User: Which surface of this Actinomycetota acyl carrier protein does the nanobody cover?

Target: MSDINLTDSTTVLATLTEVIEEIAGPRSVAITREAAFDADLGLDSLTMVEIIVVAEERFDIKIPDSAFAEMTTVGEAVDFITESVKAAKASA

Starting nanobody: QVQLQESGGGLVQAGGSLRLSCAVSGSISGIVYIGWYRQAPGKQREFVASILSSGSTNYRDSVKGRFTISRDNAKNTVYLQMNSLKPEDTAVYYCNALKYVPDAPGGWDDYWGQGTQVTVSS

Co-folded model of the target and the binder:
Amino acid sequence: MSDINLTDSTTVLATLTEVIEEIAGPRSVAITREAAFDADLGLDSLTMVEIIVVAEERFDIKIPDSAFAEMTTVGEAVDFITESVKAAKASA
Amino acid sequence: QVQLQESGGGLVQAGGSLRLSCAVSGSISGIVYIGWYRQAPGKQREFVASILSSGSTNYRDSVKGRFTISRDNAKNTVYLQMNSLKPEDTAVYYCNALKYVPDAPGGWDDYWGQGTQVTVSS
Repeated sequence: MSDINLTDSTTVLATLTEVIEEIAGPRSVAITREAAFDADLGLDSLTMVEIIVVAEERFDIKIPDSAFAEMTTVGEAVDFITESVKAAKASA
Repeated sequence: QVQLQESGGGLVQAGGSLRLSCAVSGSISGIVYIGWYRQAPGKQREFVASILSSGSTNYRDSVKGRFTISRDNAKNTVYLQMNSLKPEDTAVYYCNALKYVPDAPGGWDDYWGQGTQVTVSS
């Protein structure tokens, strides 16, 4: 798939879902916007660091530590990534 | 190059309300995130609420349902409406902005305001 629109939040969710499953394996609950990384998906802080590193590479963005510290749900990460990709394209 | 100016703090009785303002000026293109943090004496600074350029919001659990973050794009101002205030909300409240800057080390510039004192008496 050579023409992925990474400024579309639905596409960002799908891509982030792939990253989560690549790093942590399949989850027992659906990876939805409302899913909490720790409480619902069972992802610990070390696994979250790995997911962030891969996501930064996949989306070609940087995610600051302060934003990472506040992310509790998948939807929060999707929204931040989407806006960051938009900002990156605007500066290119 | 980005300036943040907080206002609206003060002394209020428990159960009362305050609205904080964060006026944003300067080179504001590329700001993705504006957040409110607070710091009580002898404690570490902690996250309170944030709003993204998309309008998406996030809250610390202890303030959910009591605090609301919003933005007025015409005025380049972010608000924190604080209701049902408790003595434990007493702190200096700081506004923070993250600006995406691909050429910077780390890719982001981080800006802070000077803080505004909120004091909640029992």

Advisor: A largely helical patch near the target's C-terminus, where F80 lies among acidic E70, E76, D79 and E83, flanked by loop residues K62 and P64. Numbering runs sequentially along each chain, without an antibody scheme. All structures and binding effects here are computed predictions, not measurements.

User: Take the starting nanobody as the template. What about Y100→M/G107→D in CDR3? Y100 rests on target A87 and A88, and G107 grazes target K62.

Advisor: This mutant ranks worse, with no reliable pose. Aspartate may fit poorly where glycine gave the loop freedom, but either swap could be responsible.

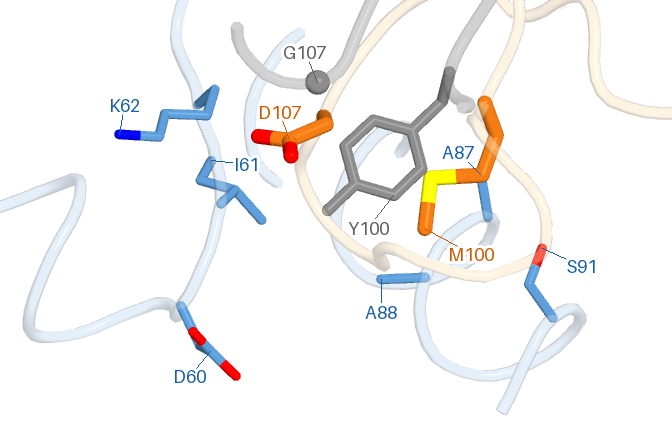
Y100→M/G107→D near target K62, A87 and A88, with old side chains gray, new ones orange and target residues blue. Only one of the repeated predictions is pictured each time, with dashes for its possible hydrogen bonds; some don't hold up in repeat predictions, and the text doesn't count them.

User: And L52→A/N58→M in CDR2? L52 lies against target D79 and F80; N58 hydrogen-bonds to target E70's backbone and touches E76.

Advisor: The pair is expected to hurt, and its placement is uncertain. Alanine probably covers less of F80, while methionine lacks asparagine's hydrogen-bonding amide.

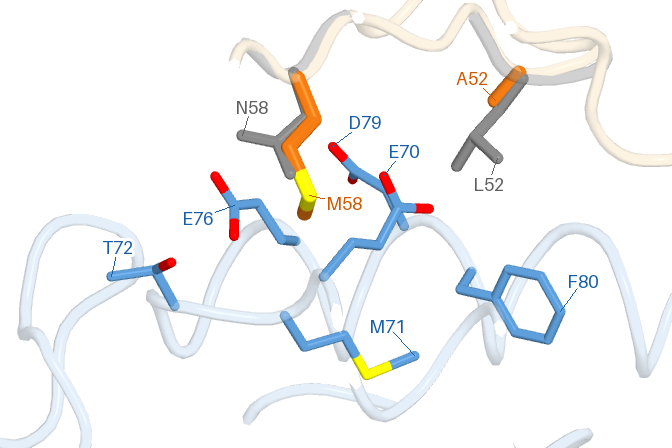
L52→A/N58→M laid onto the template's pose, near target E70, E76, D79 and F80.

User: L98→V/Y100→P? In CDR3, L98 meets target P64, and Y100 covers A87 and A88.

Advisor: It underperforms in silico, without a dependable pose. Valine has less reach, and proline may bend the loop away from the helix.

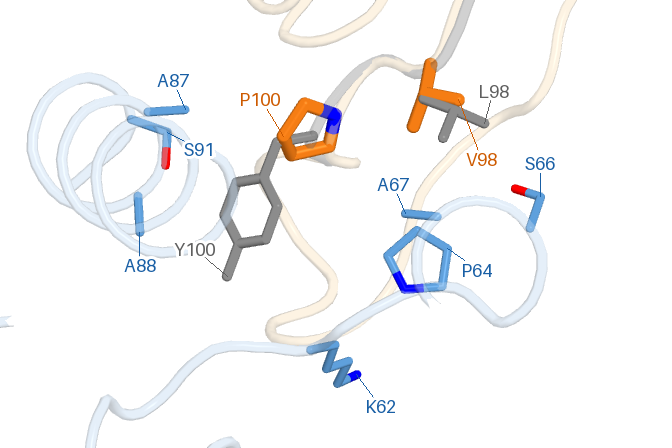
L98→V/Y100→P overlaid on the template's pose, near target P64, A87 and A88.

User: G30→R/Y100→M? G30, in CDR1, has no lasting contact, while Y100 sits on those same target alanines.

Advisor: This ranks better and becomes the template. R30 hydrogen-bonds to target S91 and the backbone of A87. M100 keeps both alanines and adds target S84, though nanobody P102 loosens from S91. Arginine's reach and methionine's flexibility plausibly suit these small helix residues, but neither swap can take sole credit.

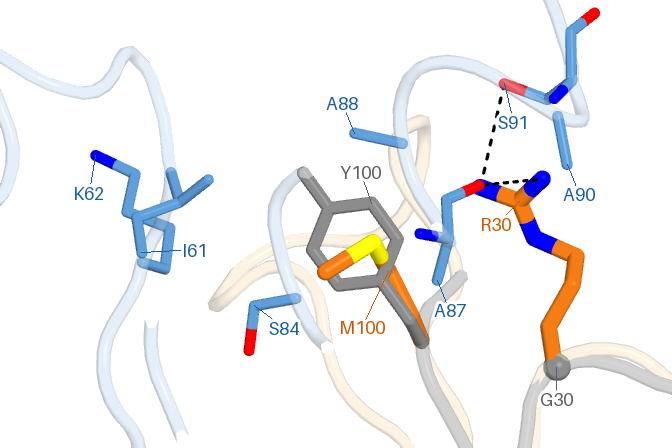
G30→R/Y100→M beside target S84, A87, A88 and S91.

User: S53→R/P102→N? CDR2's S53 hydrogen-bonds to target E83, and CDR3's P102 brushes S91.

Advisor: It ranks far worse, with no trustworthy pose. Arginine could complement E83's charge but may be too bulky here, and losing proline may slacken CDR3.

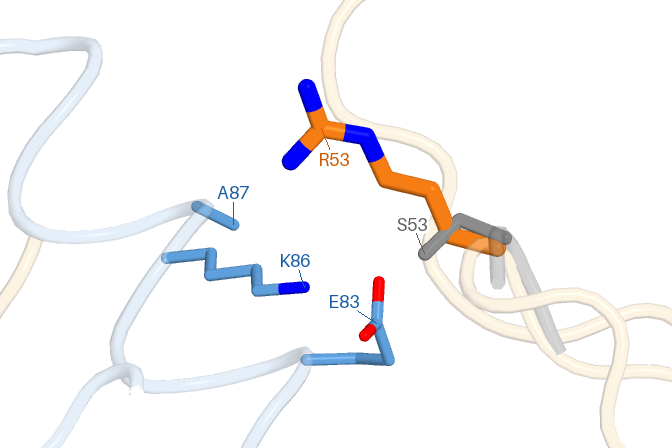
S53→R laid onto the template's pose, near target E83, K86 and A87.

User: S54→I/G106→V? CDR2's S54 touches target E83 and bonds to it through its own backbone; CDR3's G106 skims K62.

Advisor: These are expected to hurt badly, and the model finds no convincing placement. Branched side chains might distort either loop.

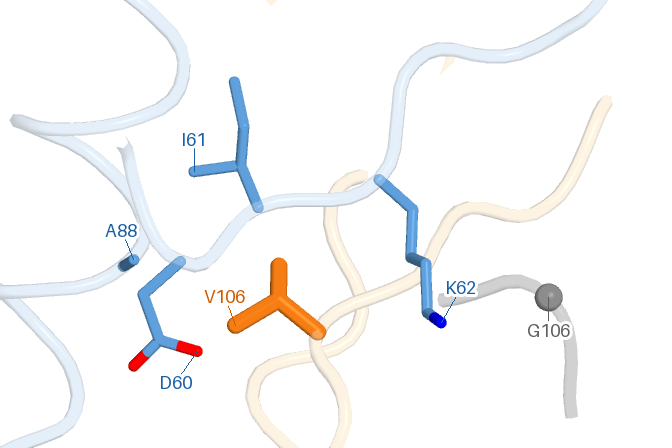
G106→V overlaid on the template's pose, near target D60, I61 and K62.

User: N58→K/D103→G? N58 hydrogen-bonds to target E70 and touches E76; D103, in CDR3, has no consistent partner.

Advisor: The mutant outperforms the template in silico and replaces it. K58 forms a salt bridge with target E76 and hydrogen-bonds to T72 and E70's backbone, while G103 stays unengaged. Nanobody V32 and P105 gain contact with target F80 and K62, respectively, as nanobody Y33 and L98 ease off E70 and P64. Lysine likely suits this acidic patch, though removing D103's negative charge could also contribute.

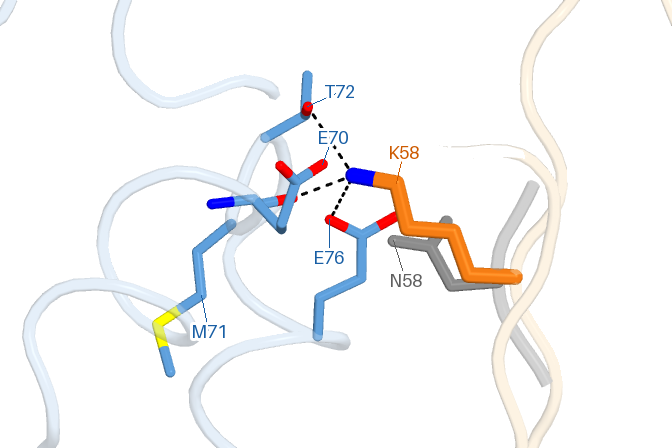
N58→K beside target E70, T72 and E76.

User: R30→I/K58→P? R30 now leans on target A87 and S91, and K58 engages E70, T72 and E76.

Advisor: That ranks much worse, with no reliable pose. Proline cannot make the salt bridge and may disturb the strand; isoleucine lacks arginine's reach.

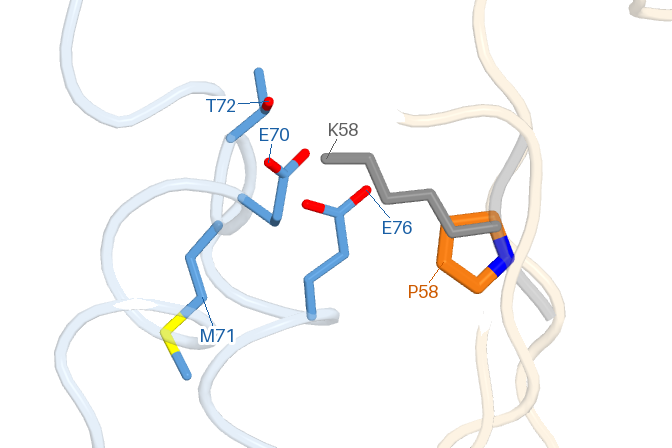
K58→P laid onto the template's pose, near target E70, T72 and E76.

User: Y33→S/S53→A? CDR1's Y33 lightly touches target F80, and S53 hydrogen-bonds to E83.

Advisor: It underperforms in silico. S33 has no stable contact and A53 only grazes E83. Nanobody L52 gains contact with E83, but S54's backbone bond to it disappears, as does P105's contact with target K62. Weaker hydrogen bonding to E83 is one likely cost, the missing ring another.

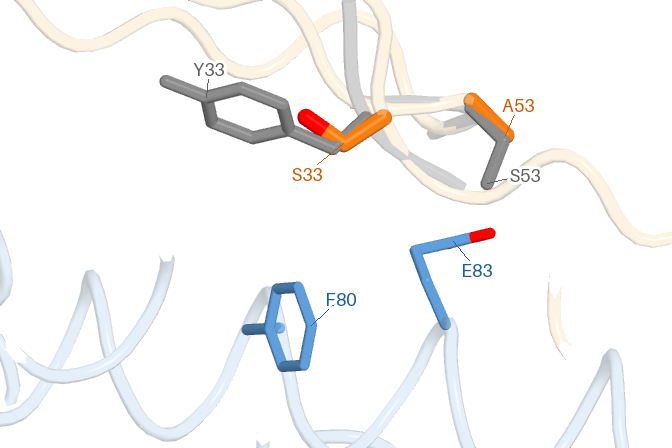
Y33→S/S53→A beside target F80 and E83.

User: L52→I alone? The leucine sits against target D79 and F80.

Advisor: It ranks about level, so the template stays. Isoleucine keeps both contacts, suggesting a similarly sized hydrophobe serves, although the nanobody's S54 backbone bond and P105 contact drop out.

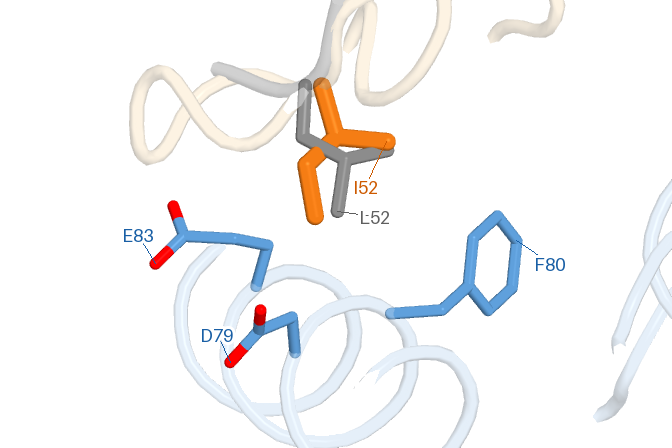
L52→I beside target D79, F80 and E83.

User: G106→E/W108→V in CDR3? G106 skims target K62; W108 bonds to K62's backbone and nestles against K62, P64, F80 and S84.

Advisor: A large drop: it ranks far worse and has no credible pose. Valine offers neither tryptophan's broad ring nor its NH donor, a probable cause, though the glycine may matter too.

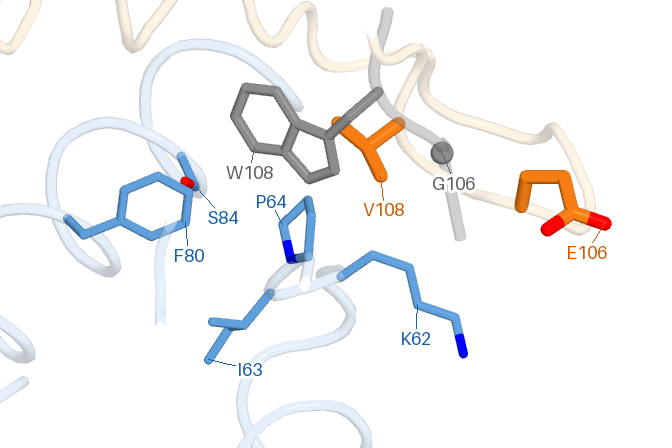
G106→E/W108→V near target K62, P64, F80 and S84.

User: Y33→F alone? The tyrosine makes only light contact with target F80.

Advisor: This swap is expected to help, and it joins the template. F33 still just brushes F80, while nanobody K58 now also lies against target E70. The hydroxyl appears dispensable, but the contacts don't clearly explain the gain.

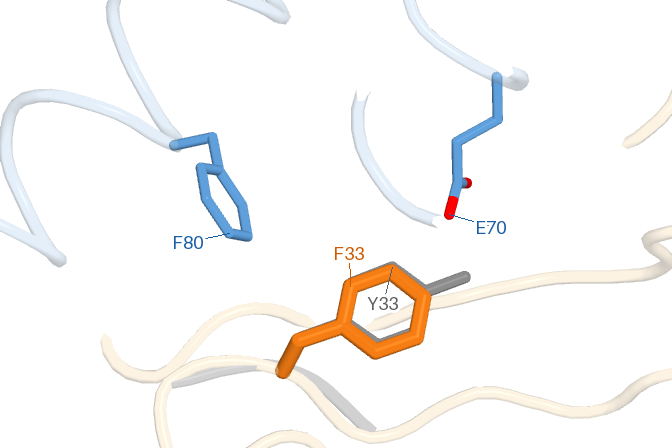
Y33→F beside target E70 and F80.

User: S56→A/K58→G in CDR2? S56 hydrogen-bonds to target D79, and K58 holds E70, T72 and E76.

Advisor: The mutant ranks far worse, its position unresolved. Removing both the hydroxyl and the positive charge presumably leaves this acidic stretch short of partners.

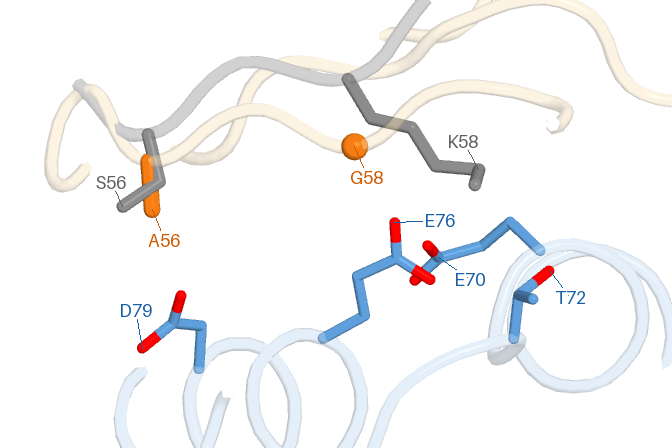
S56→A/K58→G near target E70, T72, E76 and D79.

User: S53→H/L98→T? S53 bonds to target E83, while L98 faintly touches P64, S66 and A67.

Advisor: It underperforms heavily in silico, with no dependable pose. Histidine may crowd E83, as arginine might have, and threonine gives up hydrophobic bulk.

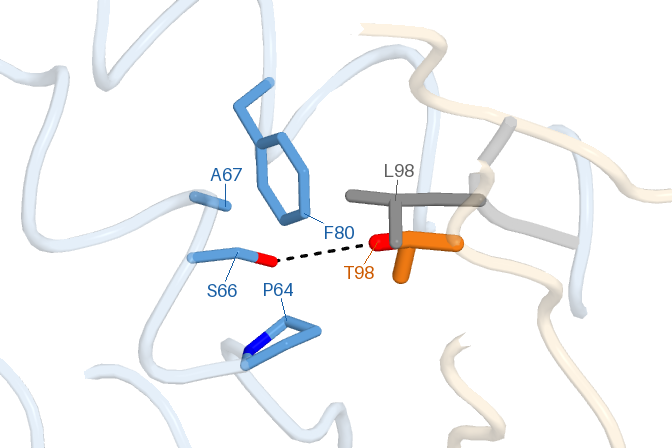
L98→T near target P64, S66, A67 and F80.

User: L52→G/W108→S? L52 covers target D79 and F80, and W108 spans K62, P64, F80 and S84.

Advisor: Together they are expected to hurt severely, and no reliable placement emerges. Two hydrophobic partners of F80 vanish at once, probably hollowing out the interface's center.

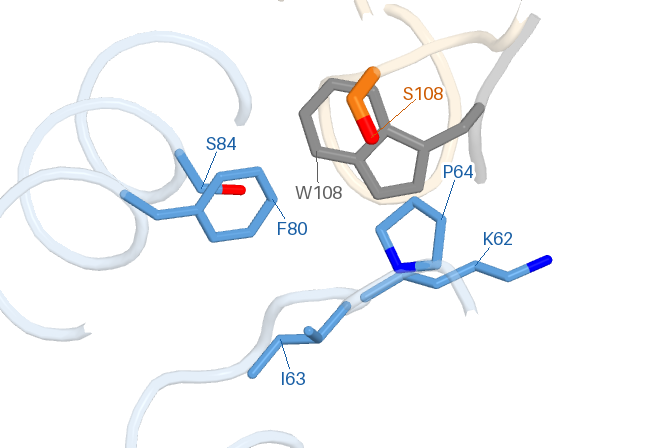
W108→S near target K62, P64, F80 and S84.

User: S56→D alone? The serine touches target D79 and hydrogen-bonds to it.

Advisor: It ranks far worse, without a convincing pose. Aspartate replaces a hydrogen-bond donor with a negative charge that likely repels D79.

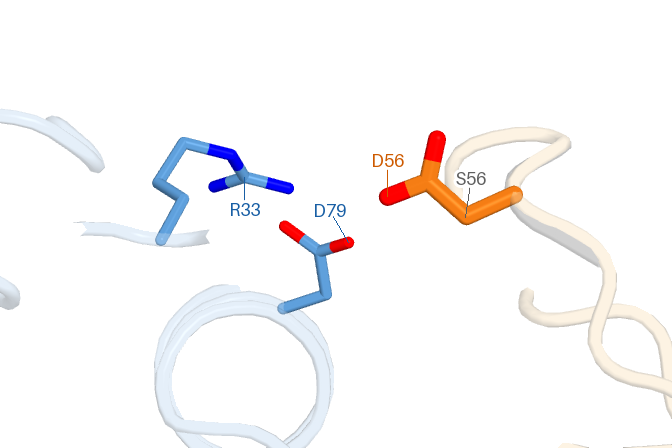
S56→D laid onto the template's pose, near target R33 and D79.

User: Which design comes out best overall?

Advisor: The template carrying G30→R/Y33→F/N58→K/Y100→M/D103→G. It ranks far better than the start, with a moderately confident predicted interface.

Its sequence: QVQLQESGGGLVQAGGSLRLSCAVSGSISRIVFIGWYRQAPGKQREFVASILSSGSTKYRDSVKGRFTISRDNAKNTVYLQMNSLKPEDTAVYYCNALKMVPGAPGGWDDYWGQGTQVTVSS

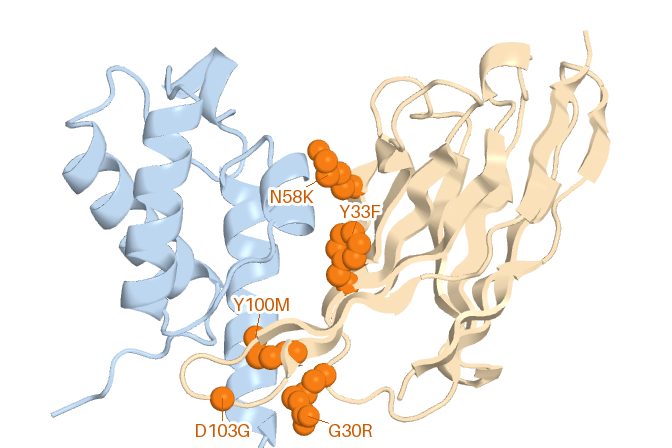
The final complex, with the target pale blue, the nanobody pale orange and side chains that differ from the start as orange spheres.

User: So what does this target want from a binder?

Advisor: The predictions favor hydrophobic cover around target F80, from nanobody W108, V32 and leucine or isoleucine at 52, with phenylalanine preferred to tyrosine at 33. For the acidic rim, they favor small hydrogen-bonding residues, nanobody S53 and S54 at target E83 and S56 at D79, plus K58 at E76. Nanobody R30 and M100 together suit the helix around target A87.

They disfavor a negative charge at nanobody 56. Less certainly, because these swaps came in pairs, they argue against shrinking L52, L98 or W108, enlarging S53 or S54, stripping away K58's side chain, or replacing the CDR3 glycines at 106 and 107.